# Tuning a minibinder against a Methylobacterium DUF4476 protein

The starting design is a helical, 91-residue minibinder that sits against a mostly helical patch of a DUF4476 domain-containing protein from Methylobacterium.

Target sequence, possibly one domain of the protein: MAHYIKVVDGVVAVEQGGPDHLSKEEICGADAMQFVKAPPAVQAGFVQQSDGSFAPPPPPPAVANPTITSKADLFRRCTDQEAEAIEAALAAQPVRKRRLFETAQYISSDDPDFADLRAAAVKMFGADRAGELLAAS

Starting binder: SEEEVREFLNALAFIATADEDEDEEEYLSRNRSPEARRGARRALERLRRFFRKRGVDVKGPAALAEEYSRYMESLPPERRLAGLAREILAS

Predicted starting complex, target first:
């Protein structure tokens, strides 16, 4: 099976395929000059790379809102024992990270300054419970 | 006792922050308080004892924290934290 693509502005706009015995003109029609041969894996929407190959488009930037947890709700959700464990883990953090946690009103799931504390919570409480404590509020 | 359970859980929180490439000596040196160091050492010894009885012989604080977390996640929620701490301290 022969495979042809039409590239517009660095993106595969059209793909055409046909039996190998047909000419490019028979497969692509009057616009055949605008088509080039391509591997069958190259599909419409692929983006031309600097080396001439084609790759799937990057996923669109996710309109992913980070999970925001109020610190008050975090501690309202905790048992007293869980709150003590969080305080102990915080005491093990460098001063800068501890001060950031102490002054924050909210915790964002994508904040790298809290990544170690989130990992410790998973180890201390398990993934399910840590997720409950850090759920959006 | 409830105080021993609380001390163990606090020591475990320190252990949970251990880097995977730290050995016990490196980890304990980060804890400047002599009391916290003694607590963490006791907790590590209890975890090793508990898991050795279960056929798991790991030594570093990060490895012990991983084994603790794995075991805790296998338990129903009502047995976690204080309940598990009592089980470990009783072993």
């Amino acid at each position: 099976m022969a495979h042809y693509i039409k590239v517009v502005d660095g993106v595969v706009a059209v793909e055409q395929g046909g039996p190998d015995h047909l000419s490019k003109e028979e497969i692509c029609g009057a616009d055949a000059m605008q088509f080039v041969k391509a591997p069958p894996a190259v599909q419409a929407g692929f983006v031309q790379q600097s080396d001439g190959s084609f790759a799937p488009p990057p996923p669109p930037p996710a309109v992913a809102n980070p999970t925001i947890t109020s610190k008050a709700d975090l501690f309202r959700r905790c048992t007293d024992q869980e709150a003590e464990a969080i305080e102990a883990a915080l005491a093990a953090q460098p001063v800068r990270k501890r001060r950031l946690f102490e002054t924050a009103q909210y915790i964002s799931s994508d904040d790298p300054d809290f990544a170690d504390l989130r990992a410790a919570a998973v180890k201390m409480f398990g993934a399910d419970r840590a997720g409950e404590l850090l759920a959006a509020s | 006792s409830e105080e021993e359970v609380r001390e163990f859980l606090n020591a475990l929180a320190f252990i949970a922050t251990a880097d995977e490439d730290e050995d016990e000596e490196e980890y304990l040196s980060r804890n400047r308080s002599p009391e916290a160091r003694r607590g963490a050492r006791r907790a590590l010894e209890r975890l090793r004892r508990f898991f050795r009885k279960r056929g798991v012989d790991v030594k570093g604080p990060a490895a012990l924290a991983e084994e603790y977390s794995r075991y805790m996640e296998s338990l129903p929620p009502e047995r976690r934290l204080a309940g598990l701490a009592r089980e470990i301290l009783a072993s």

The binder's first helix lies along an alanine-rich surface. Leu9 touches target Gln81, Asn10 meets target Ala88, and Ala13 rests on target Ala85, Ala88 and Ala89. Phe14 covers target Ala91 and Ala92, Ala16 meets target Ala120 and Lys123, and Thr17, just past the helix, touches target Ala89 and Ala92.

On the binder's fourth helix, Glu66 forms a salt bridge with target Lys123, which Ser69 also touches. Met72 lies against target Met124 and Phe125, while Glu73 meets target Gly126 and hydrogen-bonds to the backbone of target Ala127. Leu81, in a binder loop, leans on target Phe125.

Nothing here is measured: structures and binding outcomes are all computational predictions. Each step swaps binder residues in the current lead, meaning the best design so far. Residues belong to the binder unless marked as the target's.

## Step 1: Phe14 to Met, Ala16 to Tyr

This variant is predicted to be a worse binder than the starting design. The model cannot place it reliably, so its contacts are unknown. Removing the ring over target Ala91 and Ala92 may cost packing, or tyrosine may crowd target Ala120 and Lys123. The starting design stays.

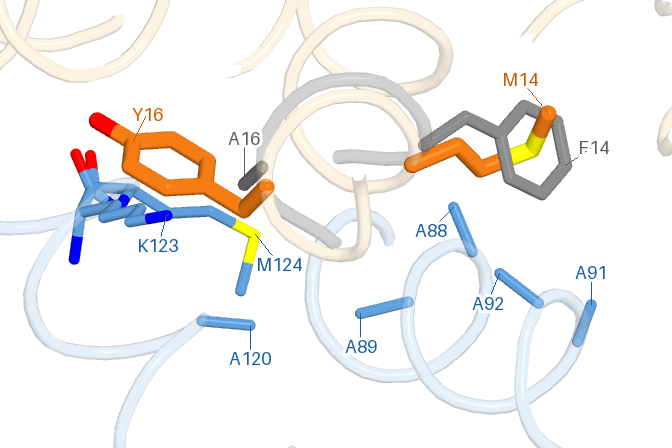
Phe14 to Met and Ala16 to Tyr, overlaid on the earlier pose, with old side chains gray, new ones orange and target residues, including Ala91, Ala92, Ala120 and Lys123, blue. Here and below, any dashes link polar atoms that lie close in one sampled model; only those that persist from model to model count as bonds in the text.

## Step 2: Glu66 to Asp

The predicted outcome is no real change in binding. The shorter acid keeps the salt bridge to target Lys123, and Ser69 adds a hydrogen bond to that lysine's backbone. A flexible lysine can presumably reach either acid. The swap is not kept.

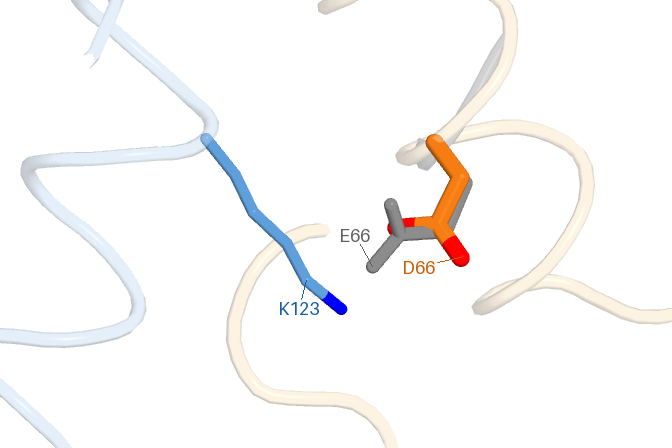
Glu66 to Asp beside target Lys123.

## Step 3: Leu12 to Phe, Leu81 to Glu

This variant is predicted to bind far more tightly than the current lead. Leu12, on the first helix, has no consistent contact, whereas phenylalanine reaches target Lys123 and Met124. Glu81 still touches target Phe125 but also lies against target Glu82, a like charge. Elsewhere, Asn10 gains hydrogen bonds to target Gln81 and Glu84, and Ala13 reaches target Met124.

A ring against methionine and the hydrocarbon stem of lysine is a plausible source of the gain, though neither swap is tested alone. Both carry forward.

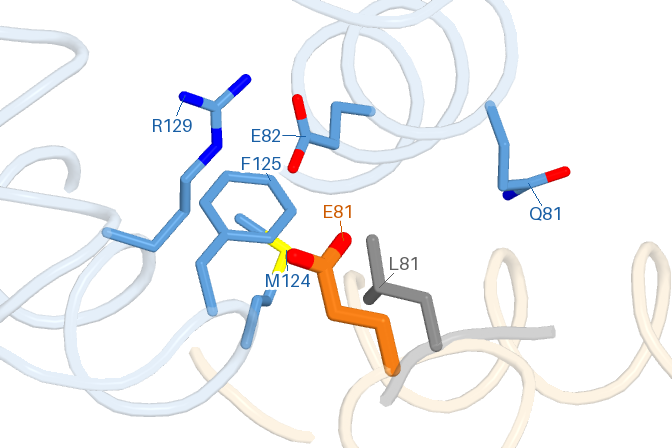
Leu81 to Glu with target Glu82, Phe125 and Arg129.

## Step 4: Ala13 to Met

With this swap, predicted binding gets much worse. Alanine's methyl group fits against target Ala85, Ala89 and Met124, while the methionine variant has no dependable placement. The helices probably approach too closely here to take a long side chain comfortably. Ala13 stays.

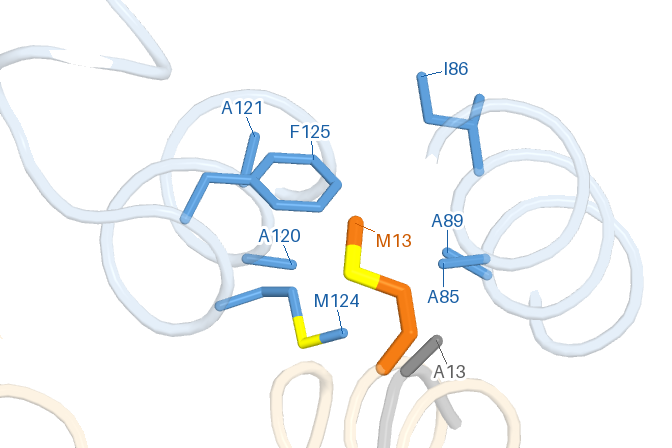
Ala13 to Met among target Ala85, Ala89 and Met124.

## Step 5: Leu9 to Met, Ala13 to Met

This pair is predicted to weaken binding. Met9 keeps the contact with target Gln81 and adds target Met124, while Met13 keeps alanine's partners and adds target Ala120. Asn10 and Phe14 also gain packing.

However, Thr17 loses target Ala89 and Ala92, and loop residue Arg30 loses its hydrogen bond to the backbone of target Ala92. Extra bulk in the middle may be displacing the edge of the interface. Neither swap is kept.

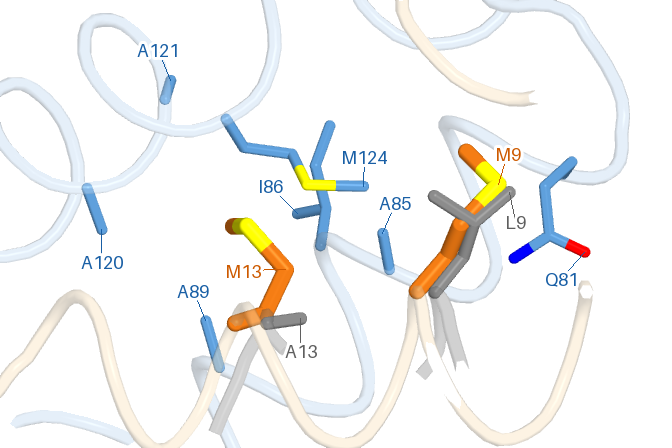
Leu9 to Met and Ala13 to Met with target Gln81, Ala85, Ala120 and Met124.

## Step 6: Leu9 to Met, Ala13 to Met, Ser91 to Asp

The model makes this a far worse binder than the current lead. The methionines touch the same residues as in step 5, while Asn10 loses its hydrogen bond to target Glu84 and Thr17 loses target Ala92.

The only sequence difference from step 5 is at the binder's C-terminus, where neither serine nor aspartate holds onto the target, so contacts there do not explain the larger drop. All three are discarded.

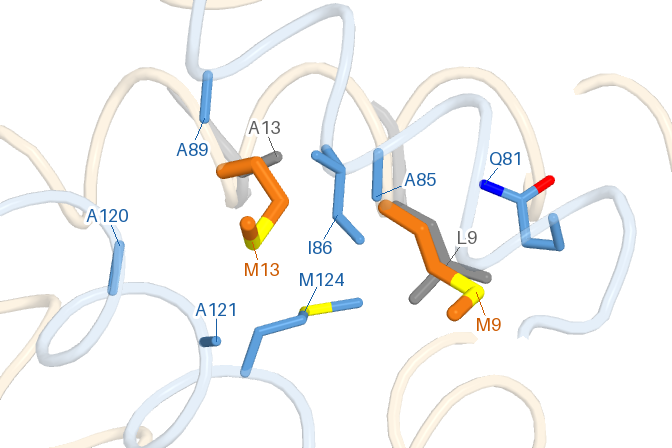
Leu9 to Met and Ala13 to Met near target Gln81, Ala89 and Met124.

## Step 7: Ala13 to Phe

The computed result is a large loss of binding. No trustworthy complex emerges, probably because a rigid ring cannot fit where alanine meets target Ala85, Ala89 and Met124. A nonpolar surface only rewards a bigger hydrophobic residue if there is room. The lead is unchanged.

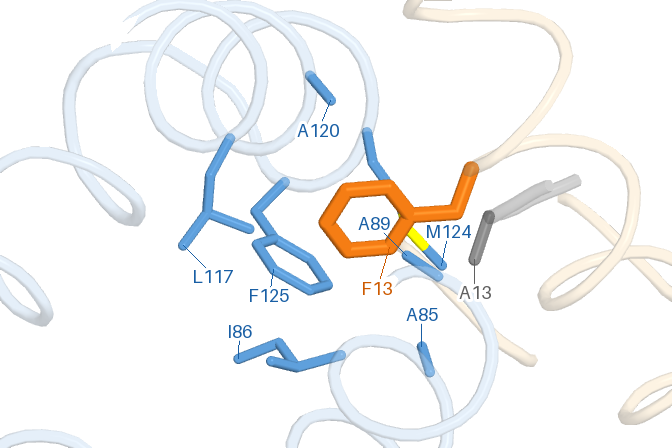
Ala13 to Phe facing target Ala85, Ala89 and Met124.

## Step 8: Ala13 to Phe, Glu66 to Trp, Ser69 to Arg

This variant is expected to bind far less tightly than the current lead, and its position on the target is uncertain. Besides repeating the ring at 13, it removes the acid paired with target Lys123 and puts a positive charge beside that lysine. Phe13 alone already causes a large predicted loss, so the other swaps cannot be judged. None is kept.

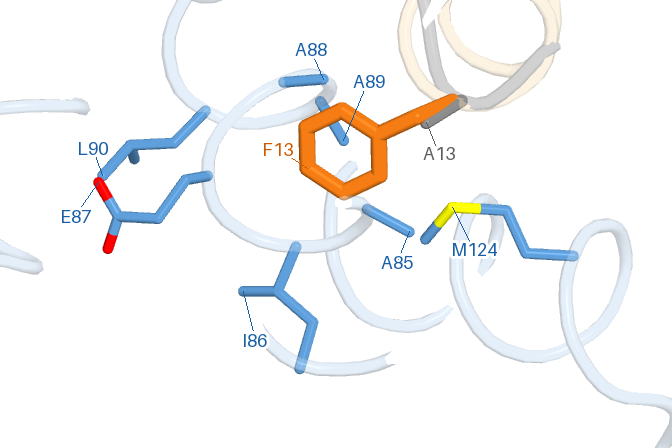
Ala13 to Phe, overlaid on the earlier pose, with target Ala85, Ala88, Ala89 and Met124.

## Step 9: Leu9 to Met, Arg32 to Gly, Glu66 to Asn

With these swaps, predicted binding gets better. Met9 touches target Gln81 as leucine does, and Asn66 replaces the salt bridge to target Lys123 with a hydrogen bond. Loop position 32 has no lasting contact before or after. Phe14 regains target Ala91 and Thr17 hydrogen-bonds to target Gln93, while Ala16 leaves target Lys123 and Thr17 leaves target Ala92.

A neutral amide apparently suffices beside the lysine, and glycine may let the loop settle differently, but no single swap can take the credit. All three carry forward.

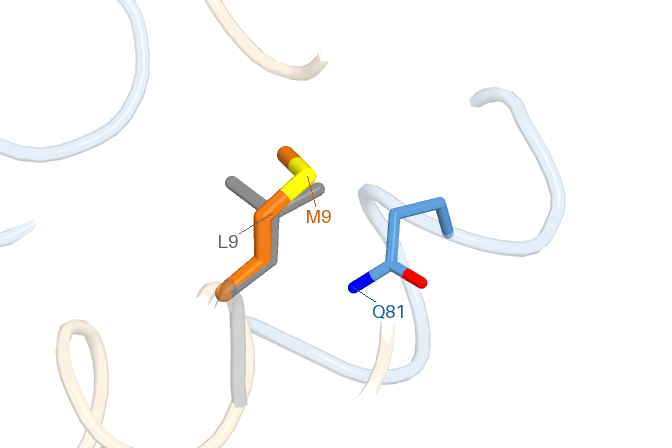
Leu9 to Met beside target Gln81.

## Step 10: Met9 to Tyr, Arg30 to Tyr, Arg80 to Asn

These swaps are predicted to weaken binding greatly. In the lead, Met9 lies on target Gln81, while loop residues Arg30 and Arg80 graze target Ala92 and Asp128, respectively. The variant cannot be docked with confidence. Crowding by the rings or lost attraction to the aspartate could contribute. The lead stands.

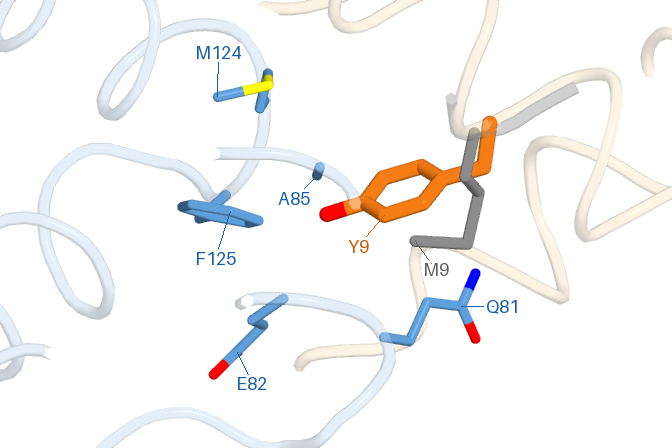
Met9 to Tyr with target Gln81, Glu82, Ala85 and Met124.

## Step 11: Tyr68 to His

The histidine variant is a worse predicted binder than the current lead. Tyr68, on the fourth helix, only brushes target Lys123 and Met124. Histidine brushes just the lysine, and Met72 loses its contact with target Met124. The larger ring may support its neighbours' packing despite making little contact itself. Tyr68 stays.

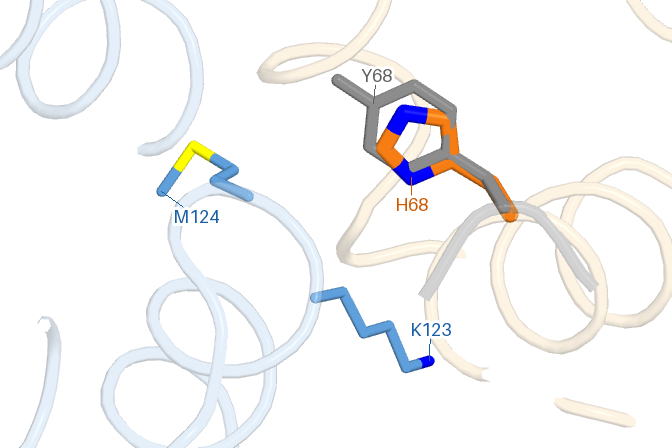
Tyr68 to His near target Lys123 and Met124.

## Step 12: Tyr27 to Ala, Ala65 to Arg

The modelled outcome is a large loss of binding, with no reliable bound arrangement. Tyr27 on the second helix lightly touches target Ala92, as Ala65 on the fourth does target Lys123. Removing the ring might loosen the binder's own structure, and arginine might repel the lysine. Both are dropped.

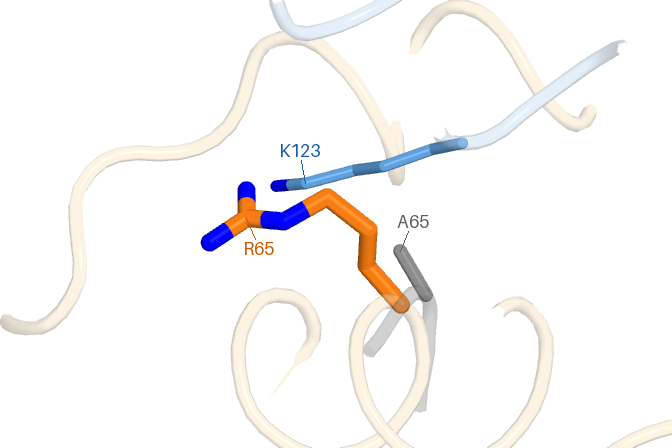
Ala65 to Arg, overlaid on the earlier pose, beside target Lys123.

## Step 13: Phe14 to Lys, Thr17 to Tyr, Glu73 to Leu

This variant is computed to bind much less tightly than the current lead. Its placement is unresolved, leaving only the old contacts as clues. Lysine brings charge to target Ala91 and Ala92, tyrosine replaces a compact partner of target Gln93, and leucine's side chain cannot hydrogen-bond to the backbone of target Ala127. Any of these could matter, and none is kept.

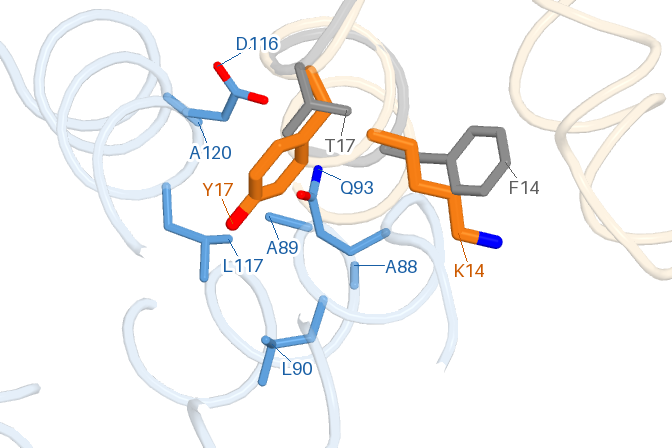
Phe14 to Lys and Thr17 to Tyr, overlaid on the earlier pose, with target Ala88, Ala89, Gln93 and Leu117.

## Step 14: Phe14 to Met, Ala65 to Lys

Here predicted binding gets far worse, and the model finds no convincing fit. Methionine may cover target Ala91 and Ala92 less well than a flat ring, while Lys65 would sit near the positive target Lys123. Both ideas agree with steps 1 and 12, but neither is isolated. The lead stays.

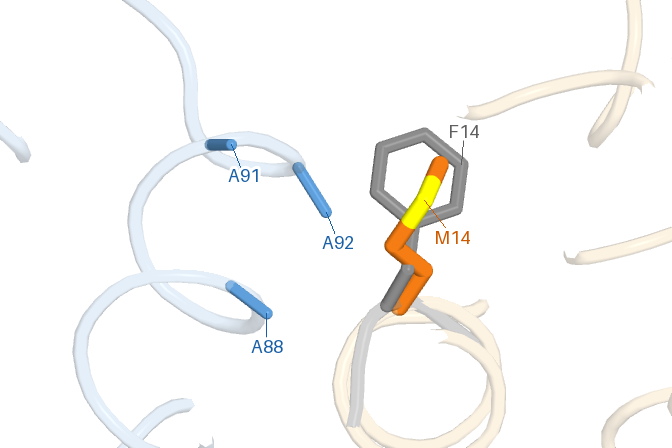
Phe14 to Met, overlaid on the earlier pose, with target Ala88, Ala91 and Ala92.

## Step 15: Ala65 to Asp, Glu81 to Tyr

This pair is predicted to weaken binding sharply. On paper, aspartate could attract target Lys123, and tyrosine could meet target Phe125 while removing the like charge beside target Glu82. Yet the variant has no reliable placement, and the old contacts do not explain why. Both swaps are discarded.

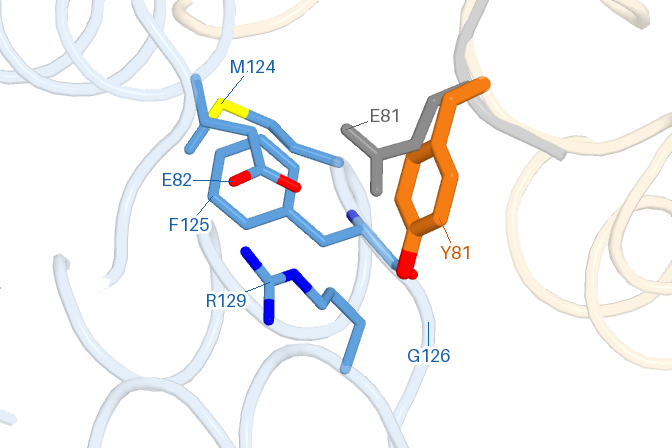
Glu81 to Tyr, overlaid on the earlier pose, with target Glu82, Phe125 and Arg129.

## Step 16: Ala13 to Arg

The arginine variant is predicted to be a much worse binder than the current lead. Ala13 sits against target Ala85 and Met124, and with arginine no clear binding mode remains. Size is again the likely problem, perhaps compounded by burying a charge. Ala13 stays.

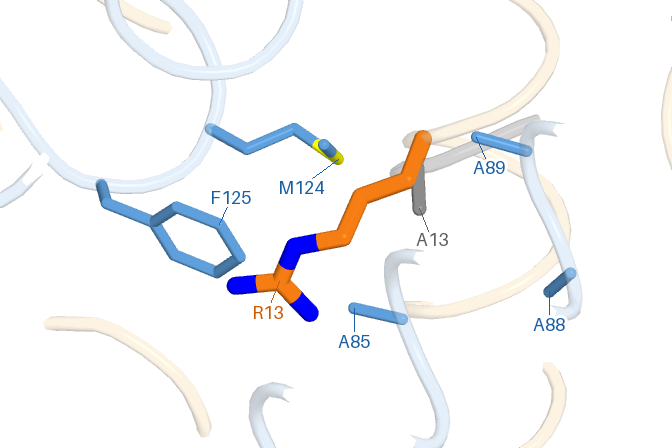
Ala13 to Arg among target Ala85, Ala89 and Met124.

## Step 17: Met72 to Gln

The predicted outcome is a gain in binding. Methionine's packing against target Met124 and Phe125 gives way to hydrogen bonds from glutamine to the backbone of target Lys123 and Met124. Arg80 also gains a salt bridge with target Asp128.

A target helix ends here, and helix ends often leave backbone carbonyls without partners. Glutamine probably suits the spot by offering an amide with about the same reach as methionine. The swap carries forward.

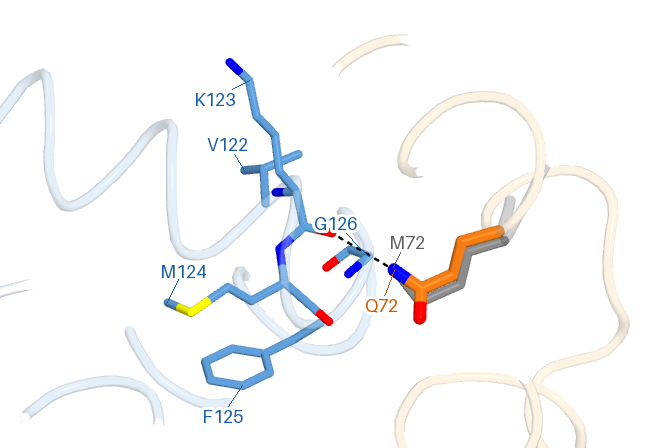
Met72 to Gln beside target Lys123, Met124 and Phe125.

## Step 18: Arg6 to Tyr, Thr17 to Ile

This variant is expected to bind far less tightly than the current lead. On the first helix, Tyr6 touches target Gln81 and Glu84 but lacks arginine's salt bridge to the latter. Ile17 gives up the hydrogen bond to target Gln93 and spreads across target Ala89, Gln93, Asp116, Leu117 and Ala120.

Ala13 and Ala16 gain packing, but Phe14 loses target Ala91, and the hydrogen bonds from Asn10 to target Glu84 and from Arg30 to target Ala92 disappear. The added packing seemingly cannot repay the lost polar pairings. Neither swap is kept.

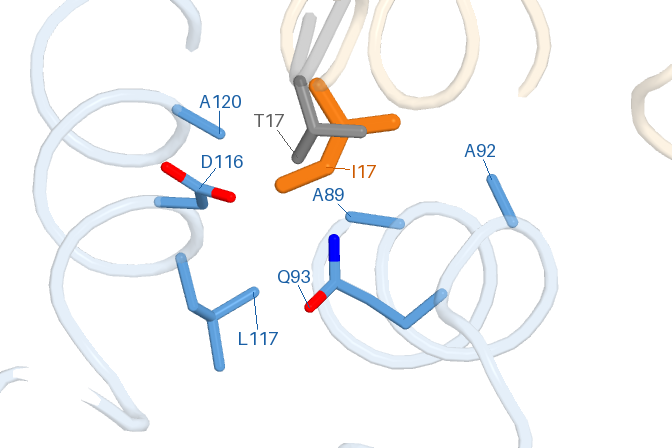
Thr17 to Ile with target Ala89, Gln93, Asp116, Leu117 and Ala120.

## Step 19: Glu81 to Ile

With isoleucine here, predicted binding gets much worse. It keeps the contact with target Phe125 and loses the one with target Glu82. Removing a like charge would ordinarily help, so the contacts do not account for this result. Glutamate may suit the loop's shape or its wider charge environment. Glu81 stays.

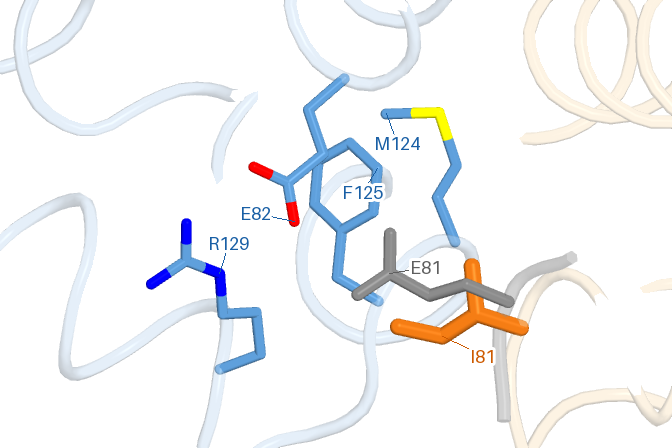
Glu81 to Ile with target Glu82, Phe125 and Arg129.

## The resulting design

The best design is the lead from step 17, predicted to bind far better than the start and with a confidently modelled interface. It carries Leu9 to Met, Leu12 to Phe, Arg32 to Gly, Glu66 to Asn, Met72 to Gln and Leu81 to Glu.

Final binder: SEEEVREFMNAFAFIATADEDEDEEEYLSRNGSPEARRGARRALERLRRFFRKRGVDVKGPAALANEYSRYQESLPPERREAGLAREILAS

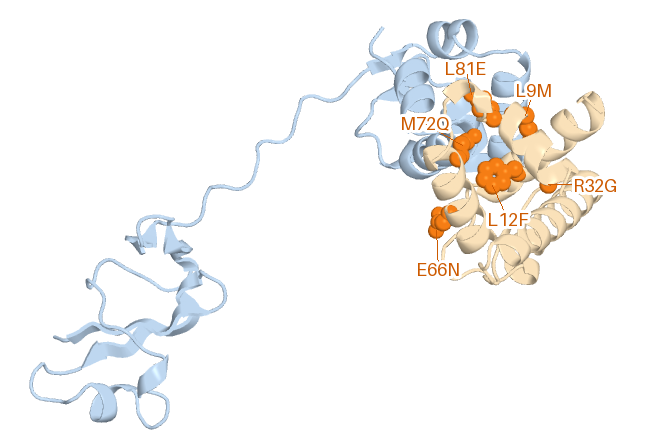
The whole final complex, with the target pale blue, the binder pale orange and side chains that differ from the start as orange spheres.

## What this target wants from a binder

The predictions favor a first helix that lies close to the target's alanine-rich face, with a small residue in the middle and rings on either side. Ala13 fills the tight spot, Phe12 meets target Lys123 and Met124, and Phe14 covers target Ala91 and Ala92. Met9 and Ala16 complete the patch. The evidence is firmest for Ala13, since the others change only in combinations.

Around that patch, they favor matched polar groups: Arg6 and Asn10 for target Glu84, Asn10 also for target Gln81, Thr17 for target Gln93, and Arg80 for target Asp128. Target Lys123 accepts an acid or an amide at binder position 66. The target's backbone offers partners too, for Arg30, Asn31, Glu73 and especially Gln72, whose predicted benefit comes from a single swap.

The predictions argue against enlarging Ala13, replacing Tyr68 with histidine, or making Glu81 hydrophobic just because an acid lies nearby. Less directly, they disfavor charged residues at 65, losing the ring at 14, and trading the polar contacts at 6 and 17 for nonpolar bulk.